A binding site that mixes small hydrophobic groups with charged side chains poses a problem of selective burial: the binder must shield the former from water without stranding the latter. The site studied here, on an HTH cro/C1-type domain-containing protein, was of this kind, with leucine, valine and methionine lying among acidic and basic residues on a mostly helical surface. The binder was a 126-residue nanobody. All structures and binding effects described here were computed, and none was measured.

Target sequence: MALKTRMKEYRARYQMSQEDLAGLVGVRRETIGNLEKGRYNPSLKLAMDIARVFETTVEELFWFTEE

Starting nanobody sequence: QVQLVESGGGLVQAGGSLRLSCAASGRTEDIFIVGWFRQAPGKEREIVGAIIISNGITYYADSVRGRVTISRDYAQNTVYLQMNSLKPEDTAVYYCAARLPGGYGFFGEPGAYDYWGQGTQVTVSS

Here is the predicted structure of the unmutated complex.
């Protein structure tokens, strides 16, 4: 199971850098970068906070696919 | 360190408009986000909206979306909250707050902010 995300697409819509999003949800920029690359599963709180920033749902932002 | 002073509060009739100001002084170049919060009697402090100082990206709570605008005057270190179509339920003490870089927590939560103003009362009558 591989994590997929639309975070990069949503960030571009808001003209938001990784650093901007990291600052809004209170994590390091590297955390956002690694999450966008699908390198780990976010905590429930982090996923929900990001969804709130983008005014969407966790399910719109994140899903899993078979490798 | 940072000091914040709100101004512009007052009594306004329903349907009216009001512009609040948040003047920042001190080490203002360190401010990452300015948030506007409000607290009505008997309720918890809630976010109204926020702005990232460096690029002007804004966020608005659903309860006020379409009725408020946050802007900045970068040269004067001042952030504004323009409120239109005011309703009696907008009656509250309004606070501005500043969040520095590297802070912990979601920007919509009061606990994520490092500095607070003393608040300004907004009262909306029918």
């Amino acid at each position: 199971m591989a994590l997929k995300t639309r975070m990069k697409e949503y960030r571009a819509r808001y003209q938001m850098s990784q650093e901007d999003l990291a600052g809004l949800v209170g994590v390091r920029r590297e955390t956002i970068g690694n999450l966008e690359k699908g390198r780990y599963n976010p905590s429930l709180k982090l996923a929900m906070d990001i969804a709130r920033v983008f005014e969407t749902t966790v399910e719109e932002l994140f899903w899993f696919t078979e490798e | 360190q940072v000091q914040l002073v709100e101004s512009g509060g007052g009594l306004v009739q329903a349907g009216g408009s009001l512009r609040l100001s948040c003047a920042a002084s001190g080490r203002t170049e360190d401010i990452f986000i300015v948030g506007w919060f409000r607290q009505a009697p008997g309720k918890e402090r809630e976010i109204v909206g926020a702005i990232i100082i460096s690029n002007g990206i804004t966020y608005y709570a659903d309860s006020v979306r379409g009725r408020v605008t946050i802007s900045r005057d970068y040269a004067q270190n001042t952030v504004y909250l323009q409120m239109n179509s005011l309703k009696p339920e907008d009656t509250a003490v309004y606070y501005c707050a500043a969040r520095l870089p590297g802070g912990y927590g979601f920007f919509g939560e009061p606990g994520a902010y490092d500095y607070w103003g003393q608040g300004t009362q907004v009262t909306v009558s029918s």

Residues are numbered sequentially along each chain, not by an antibody convention, and every substitution was made in the binder, each time on the running best.

In the starting model, binder Phe32 and Ile33 (CDR1) and Ile52, Asn55 and Ile57 (CDR2) covered target Met16, Asp20, Gly23 and Leu24. In CDR3, Arg99 and Phe107 hydrogen-bonded to the target backbone, while Phe106 lay against target Asp49 and Arg52. Binder Arg65 and Glu109 formed salt bridges with target Glu55 and Lys45, respectively.

## Design 1: Y59W

As for Y59W, the binder ended up with far better predicted binding than the starting design. In CDR2, Tyr59 had only grazed target Arg52 and Glu55; the tryptophan kept these light contacts and also reached target Val53. The larger indole may have covered this partly hydrophobic patch more fully, although so small a change in contacts hardly explained so large a gain. This design became the running best.

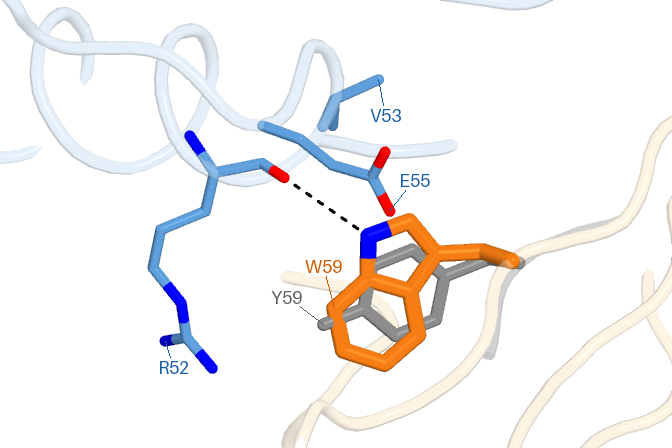
Y59W beside target Arg52, Val53 and Glu55, with the old side chain in gray, the new one in orange and the target's residues in blue. Here and below, any dashes link polar atoms that lie close in one sampled model; only those that persist from model to model count as bonds in the text.

## Design 2: G103Y

The binder bearing G103Y was predicted to underperform the running best. Gly103, in CDR3, had brushed target Gly26, whereas the tyrosine lay against target Gly26, Val27 and Arg28. The added contact did not account for the loss, though it may have been offset by a cost in loop conformation. Gly103 was retained.

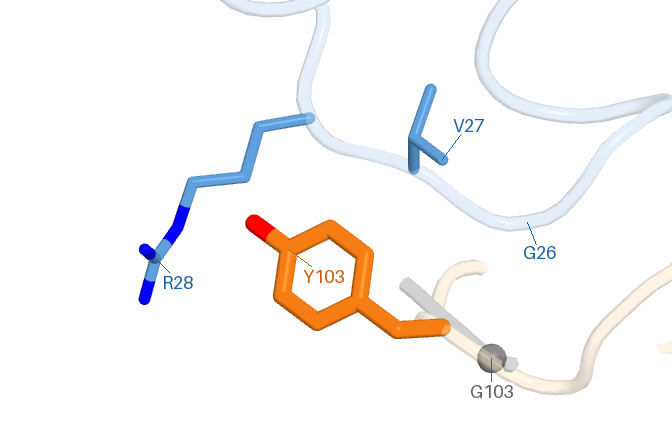
G103Y with target Gly26, Val27 and Arg28.

## Design 3: I57A and F106P

The calculation for I57A with F106P gave far weaker binding to the target. Binder Ile57 had rested on target Met16, and Phe106 on target Asp49 and Arg52, but the new complex could not be modelled reliably. Both substitutions removed hydrophobic surface, and proline also restricts the backbone, so either could have been responsible. Neither was kept.

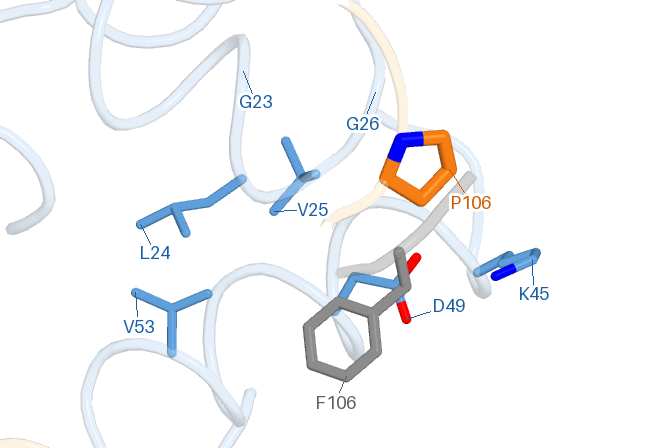
F106P among target Gly23, Leu24, Val25, Gly26, Lys45, Asp49 and Val53.

## Design 4: G105W

With G105W, the binder ended up binding far worse in the prediction. Like the glycine it replaced in CDR3, the tryptophan made only glancing contact with target Leu24, Val25 and Gly26, so the contacts offered no explanation. The loop may have needed glycine's small size or backbone freedom where it passed the target. The substitution was discarded.

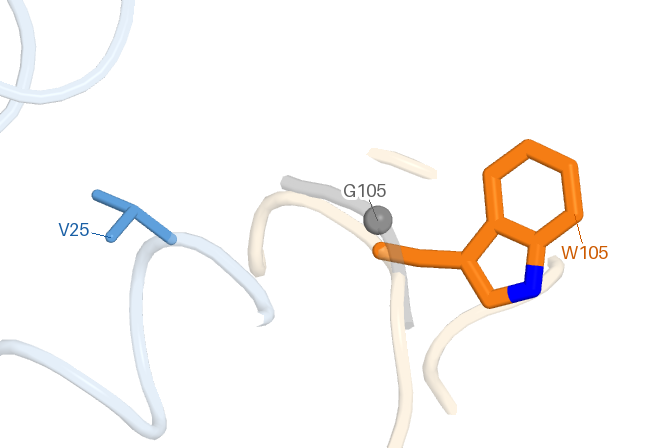
G105W next to target Val25.

## Design 5: N55D and F106V

The binder bearing N55D and F106V fell far short of the running best in predicted binding. No dependable binding geometry emerged. Binder Asn55 had hydrogen-bonded to target Asp20, and an aspartate there would be expected to repel that carboxylate; valine, meanwhile, lacked the reach of Phe106 toward target Asp49 and Arg52. The two effects could not be separated, and both substitutions were dropped.

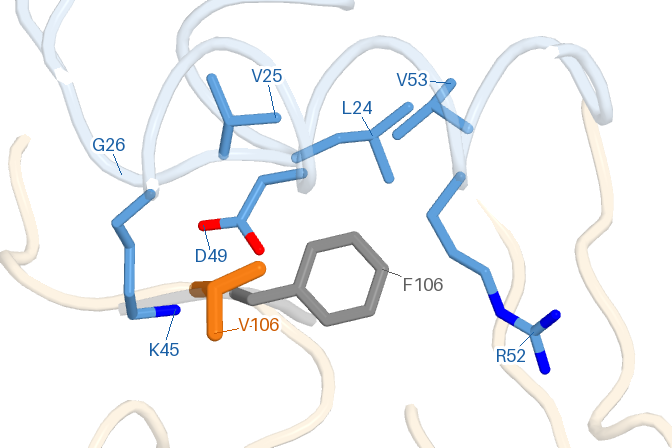
F106V among target Leu24, Val25, Gly26, Lys45, Asp49, Arg52 and Val53.

## Design 6: F32Y

For F32Y, the computed result was weaker binding. Binder Phe32 had lain across target Asp20 and Gly23. The tyrosine stayed on Gly23 and gained a hydrogen bond to the backbone of target Glu19, but lost the contact with Asp20. Satisfying the hydroxyl perhaps drew the ring away from a better position on the helix. Phe32 remained.

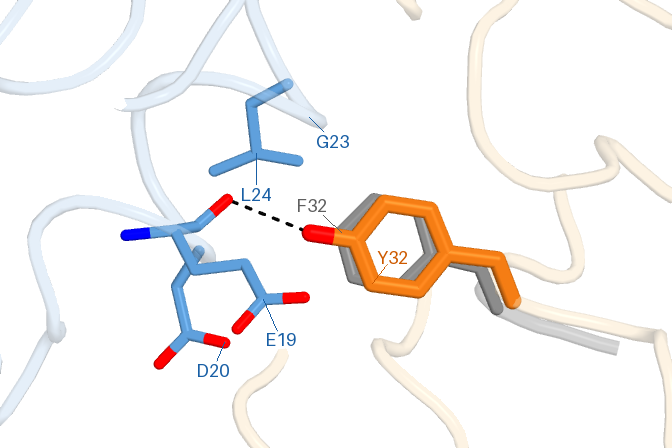
F32Y with target Glu19, Asp20, Gly23 and Leu24.

## Design 7: R99K and G108L

As for R99K with G108L, predicted binding ended up better. Binder Arg99 had hydrogen-bonded to the backbone of target Gly23, which the lysine merely skimmed. Gly108 had made no persistent contact, whereas Leu108 settled against target Arg52, and nearby binder Phe106 gained contact with target Val25 and Val53. Improved hydrophobic packing by CDR3 was a plausible cause, but this design alone could not apportion the credit. Both substitutions entered the running best.

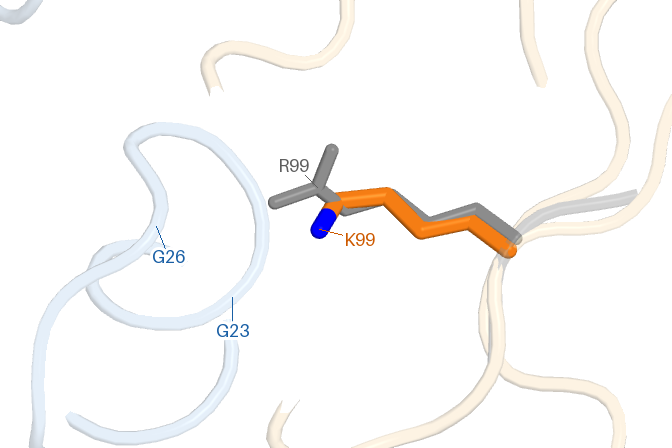
R99K near target Gly23 and Gly26.

## Design 8: Y104K and F106H

The binder bearing Y104K and F106H underperformed the running best in the model. At binder position 104, lysine touched target Gly26 as lightly as tyrosine had. His106 kept the contacts of Phe106 with target Val25 and Asp49 and hydrogen-bonded to the Asp49 backbone, but lost target Arg52 and Val53; Arg52 now formed a salt bridge with binder Glu109. The new polar interactions may have been poor compensation for lost nonpolar packing, though a cost from Lys104 could not be excluded. Neither substitution was adopted.

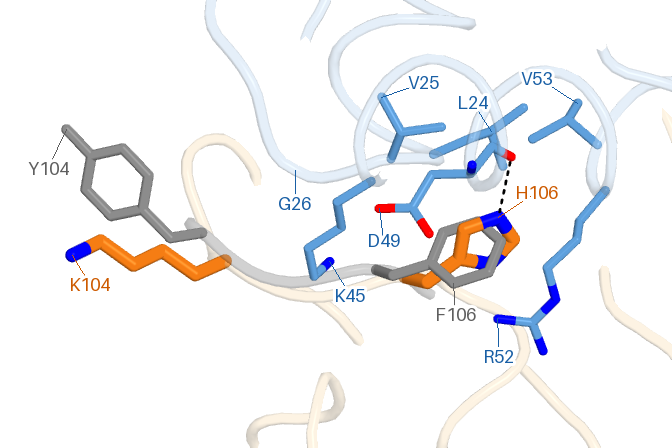
F106H and Y104K with target Leu24, Val25, Gly26, Lys45, Asp49, Arg52 and Val53.

## Design 9: G103Y

Computed for G103Y, now alongside Lys99 and Leu108, binding was essentially unaltered. The tyrosine exchanged glycine's faint contact with target Gly26 for packing against target Val27 and Arg28. Taken with design 2, this suggested that covering these residues brought no net benefit, and that any penalty depended on the rest of the loop. Gly103 stayed.

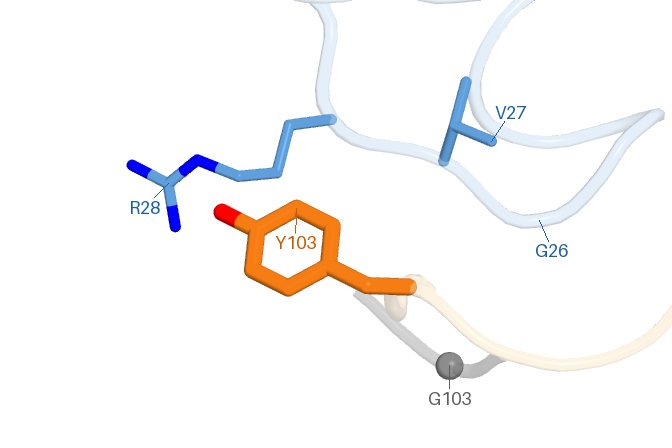
G103Y beside target Gly26, Val27 and Arg28.

## Design 10: K99R and F107V

With K99R and F107V together, the binder ended up with far worse predicted binding. Arg99 recovered its hydrogen bond to the backbone of target Gly23, and Val107, like Phe107, both touched target Leu24 and made a backbone-to-backbone hydrogen bond with it. Elsewhere, binder Trp59 closed on target Val53, while binder Phe32 lost target Asp20. These contacts did not explain the size of the loss, although valine may have left unfilled the space that the ring had occupied. The pair was not carried forward.

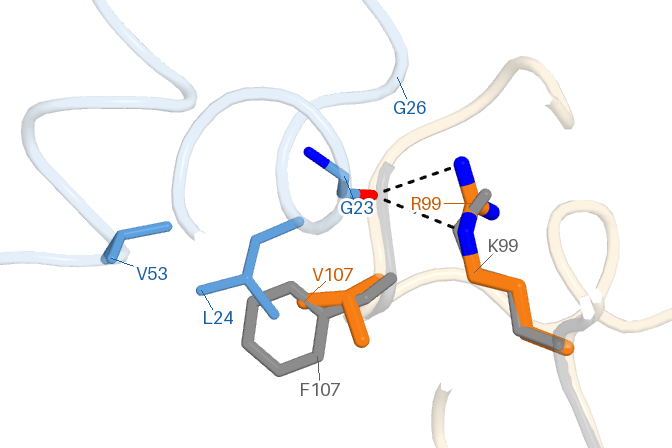
F107V and K99R with target Gly23, Leu24, Gly26 and Val53.

## Design 11: I33L

The binder bearing I33L was predicted to outperform the running best. Both isomers rested against target Leu24, but with leucine in CDR1, the neighbouring binder Phe32 reached Leu24 as well. Moving the side-chain branch away from the backbone probably let the two residues fit more closely around this target leucine. The design became the new running best.

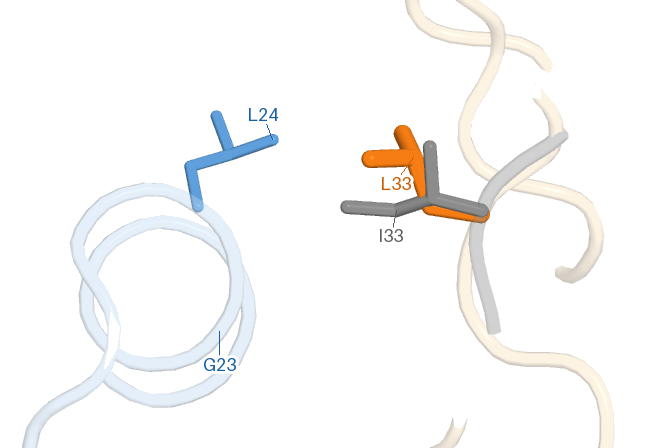
I33L beside target Gly23 and Leu24.

## Design 12: K99R

The calculation for K99R alone showed binding about unchanged. Arginine again replaced lysine's marginal contact with a hydrogen bond to the backbone of target Gly23, evidently to little effect. Although the background now included Leu33, this pointed to G108L as the likely source of the gain in design 7, and to F107V as that of the loss in design 10. Lys99 was kept.

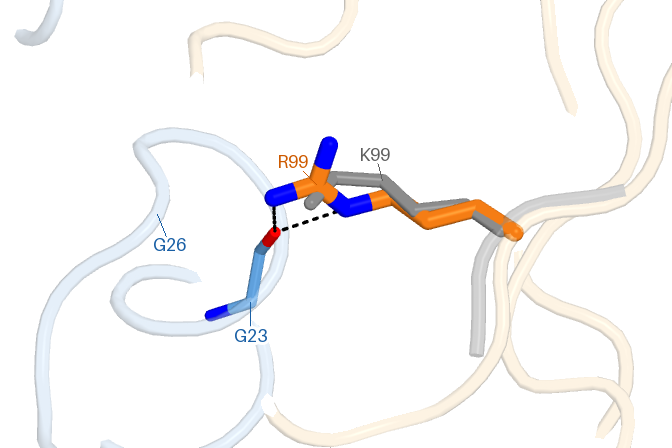
K99R near target Gly23 and Gly26.

## Design 13: I57W

As for I57W, the binder was predicted to bind about as well as before. Ile57 had contacted target Met16, and the tryptophan extended this to target Tyr14, Leu24 and Val53. Binder Trp59 also came to rest on target Glu55, and binder Asp62 no longer lay close to that like charge. The contacts did not reveal why these apparently favorable changes yielded no gain. Ile57 was retained.

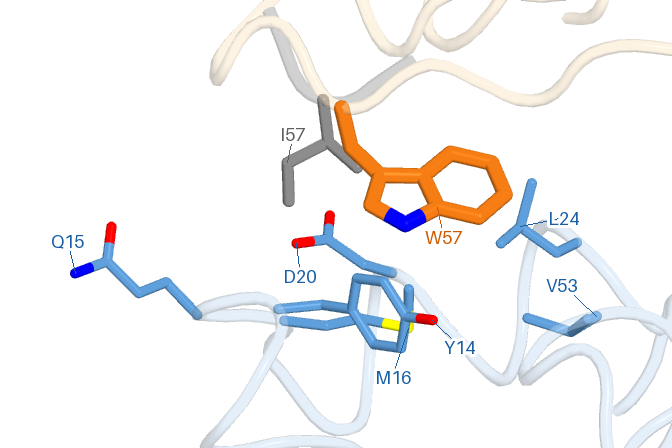
I57W among target Tyr14, Gln15, Met16, Asp20, Leu24 and Val53.

## Design 14: Y104Q

The binder bearing Y104Q performed like the running best in the prediction. Glutamine, like tyrosine, only skirted target Gly26, suggesting that the aromatic ring at this CDR3 position contributed little. The running best kept Tyr104.

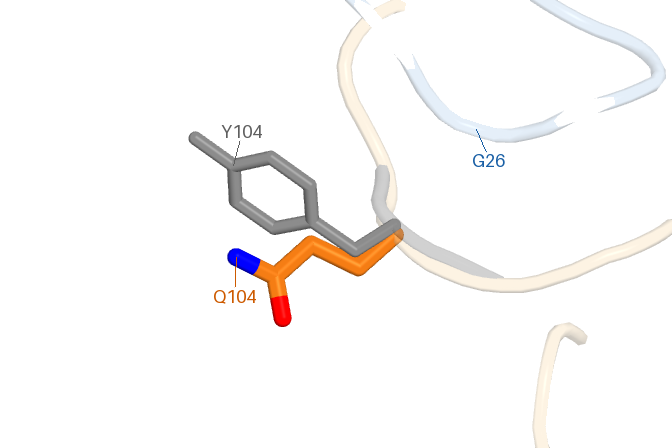
Y104Q next to target Gly26.

## Design 15: I52W

For I52W, computed binding was far weaker. The tryptophan kept the contacts of binder Ile52 with target Asp20 and Leu24 and added target Met16, but binder Ile57 lost its own hold on Met16. Binder Asp62 also ceased to lie near target Glu55. The indole was probably too bulky for this position, displacing its neighbour and shifting the fit of CDR2. It was discarded.

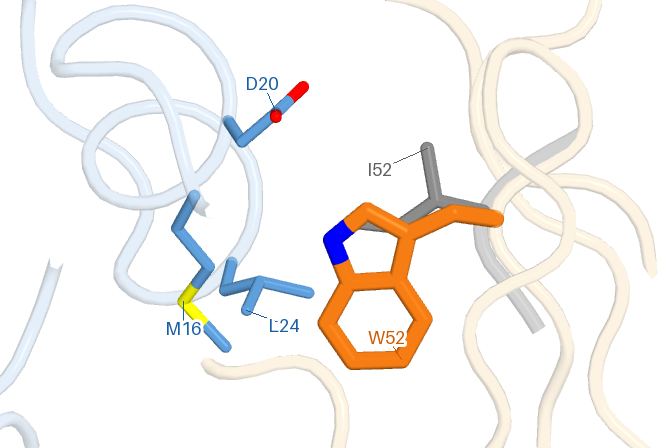
I52W with target Met16, Asp20 and Leu24.

## Design 16: K99I

With K99I, the binder ended up about level in predicted binding. Isoleucine lost even lysine's slight contact with target Gly23; binder Leu33 slipped off target Leu24, and binder Glu109 approached the like-charged target Asp49. Since arginine, lysine and isoleucine fared similarly, position 99 appeared to need neither a positive charge nor a hydrogen bond. Lys99 remained.

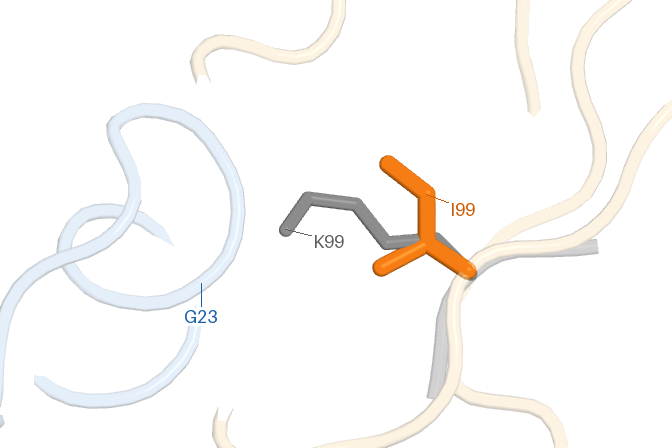
K99I near target Gly23.

## Design 17: I57R

The binder bearing I57R was predicted to underperform the running best. Arginine gave up isoleucine's packing against target Met16 for a hydrogen bond to the backbone of target Tyr14, and binder Glu109 drew near target Asp49, a like charge. As tryptophan had been tolerated here, the loss of hydrophobic contact with the methionine was a likelier cause than size. The substitution was not kept.

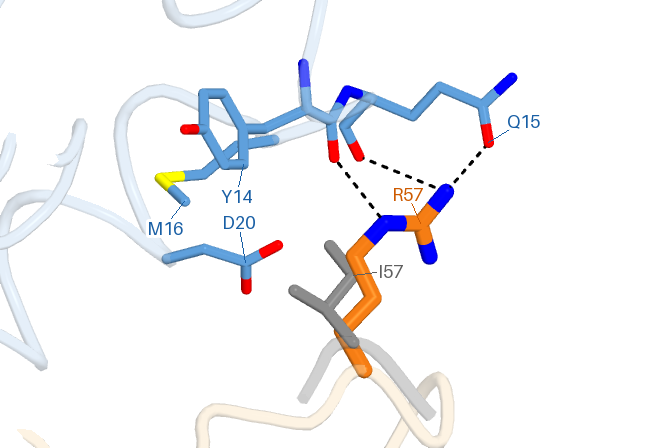
I57R among target Tyr14, Gln15, Met16 and Asp20.

## The resulting interface

The best design overall was design 11, which carried I33L, Y59W, R99K and G108L. It was predicted to bind far better than the starting nanobody, and its interface was modelled with confidence.

Final nanobody sequence: QVQLVESGGGLVQAGGSLRLSCAASGRTEDIFLVGWFRQAPGKEREIVGAIIISNGITWYADSVRGRVTISRDYAQNTVYLQMNSLKPEDTAVYYCAAKLPGGYGFFLEPGAYDYWGQGTQVTVSS

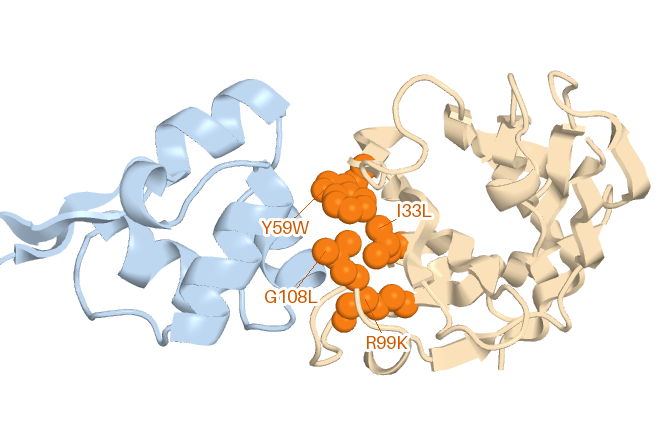
The whole final complex, with the target in pale blue, the binder in pale orange and the side chains that differ from the start as orange spheres.

The predictions favored closely fitted hydrophobic side chains over two parts of the target. Around target Leu24 and the nearby Met16, Asp20 and Gly23, the binder was best served by phenylalanine at 32, leucine at 33, isoleucine at 52, a large nonpolar residue at 57 and, probably, phenylalanine at 107. Over target Val25, Asp49, Arg52 and Val53, the preferred set was Trp59, Phe106 and Leu108, although Phe106 was never substituted alone.

Polar contacts accompanied this packing in the final model. Binder Trp59 hydrogen-bonded to the backbone of target Arg52, and the backbones of binder Gly105 and Phe107 bonded to those of target Gly26 and Leu24. Binder Asn55 bonded to target Asp20, and binder Arg65 paired with target Glu55, despite the nearby like charge of binder Asp62.

Binder position 99 tolerated varied side chains, 104 accepted glutamine, and tyrosine at 103 offered nothing. The predictions argued against tryptophan at 52 or 105, tyrosine at 32 and arginine at 57 and, less directly, against aspartate at 55 or smaller rings and side chains at 106 and 107. Above all, they favored preserving nonpolar packing over trading it for a new hydrogen bond.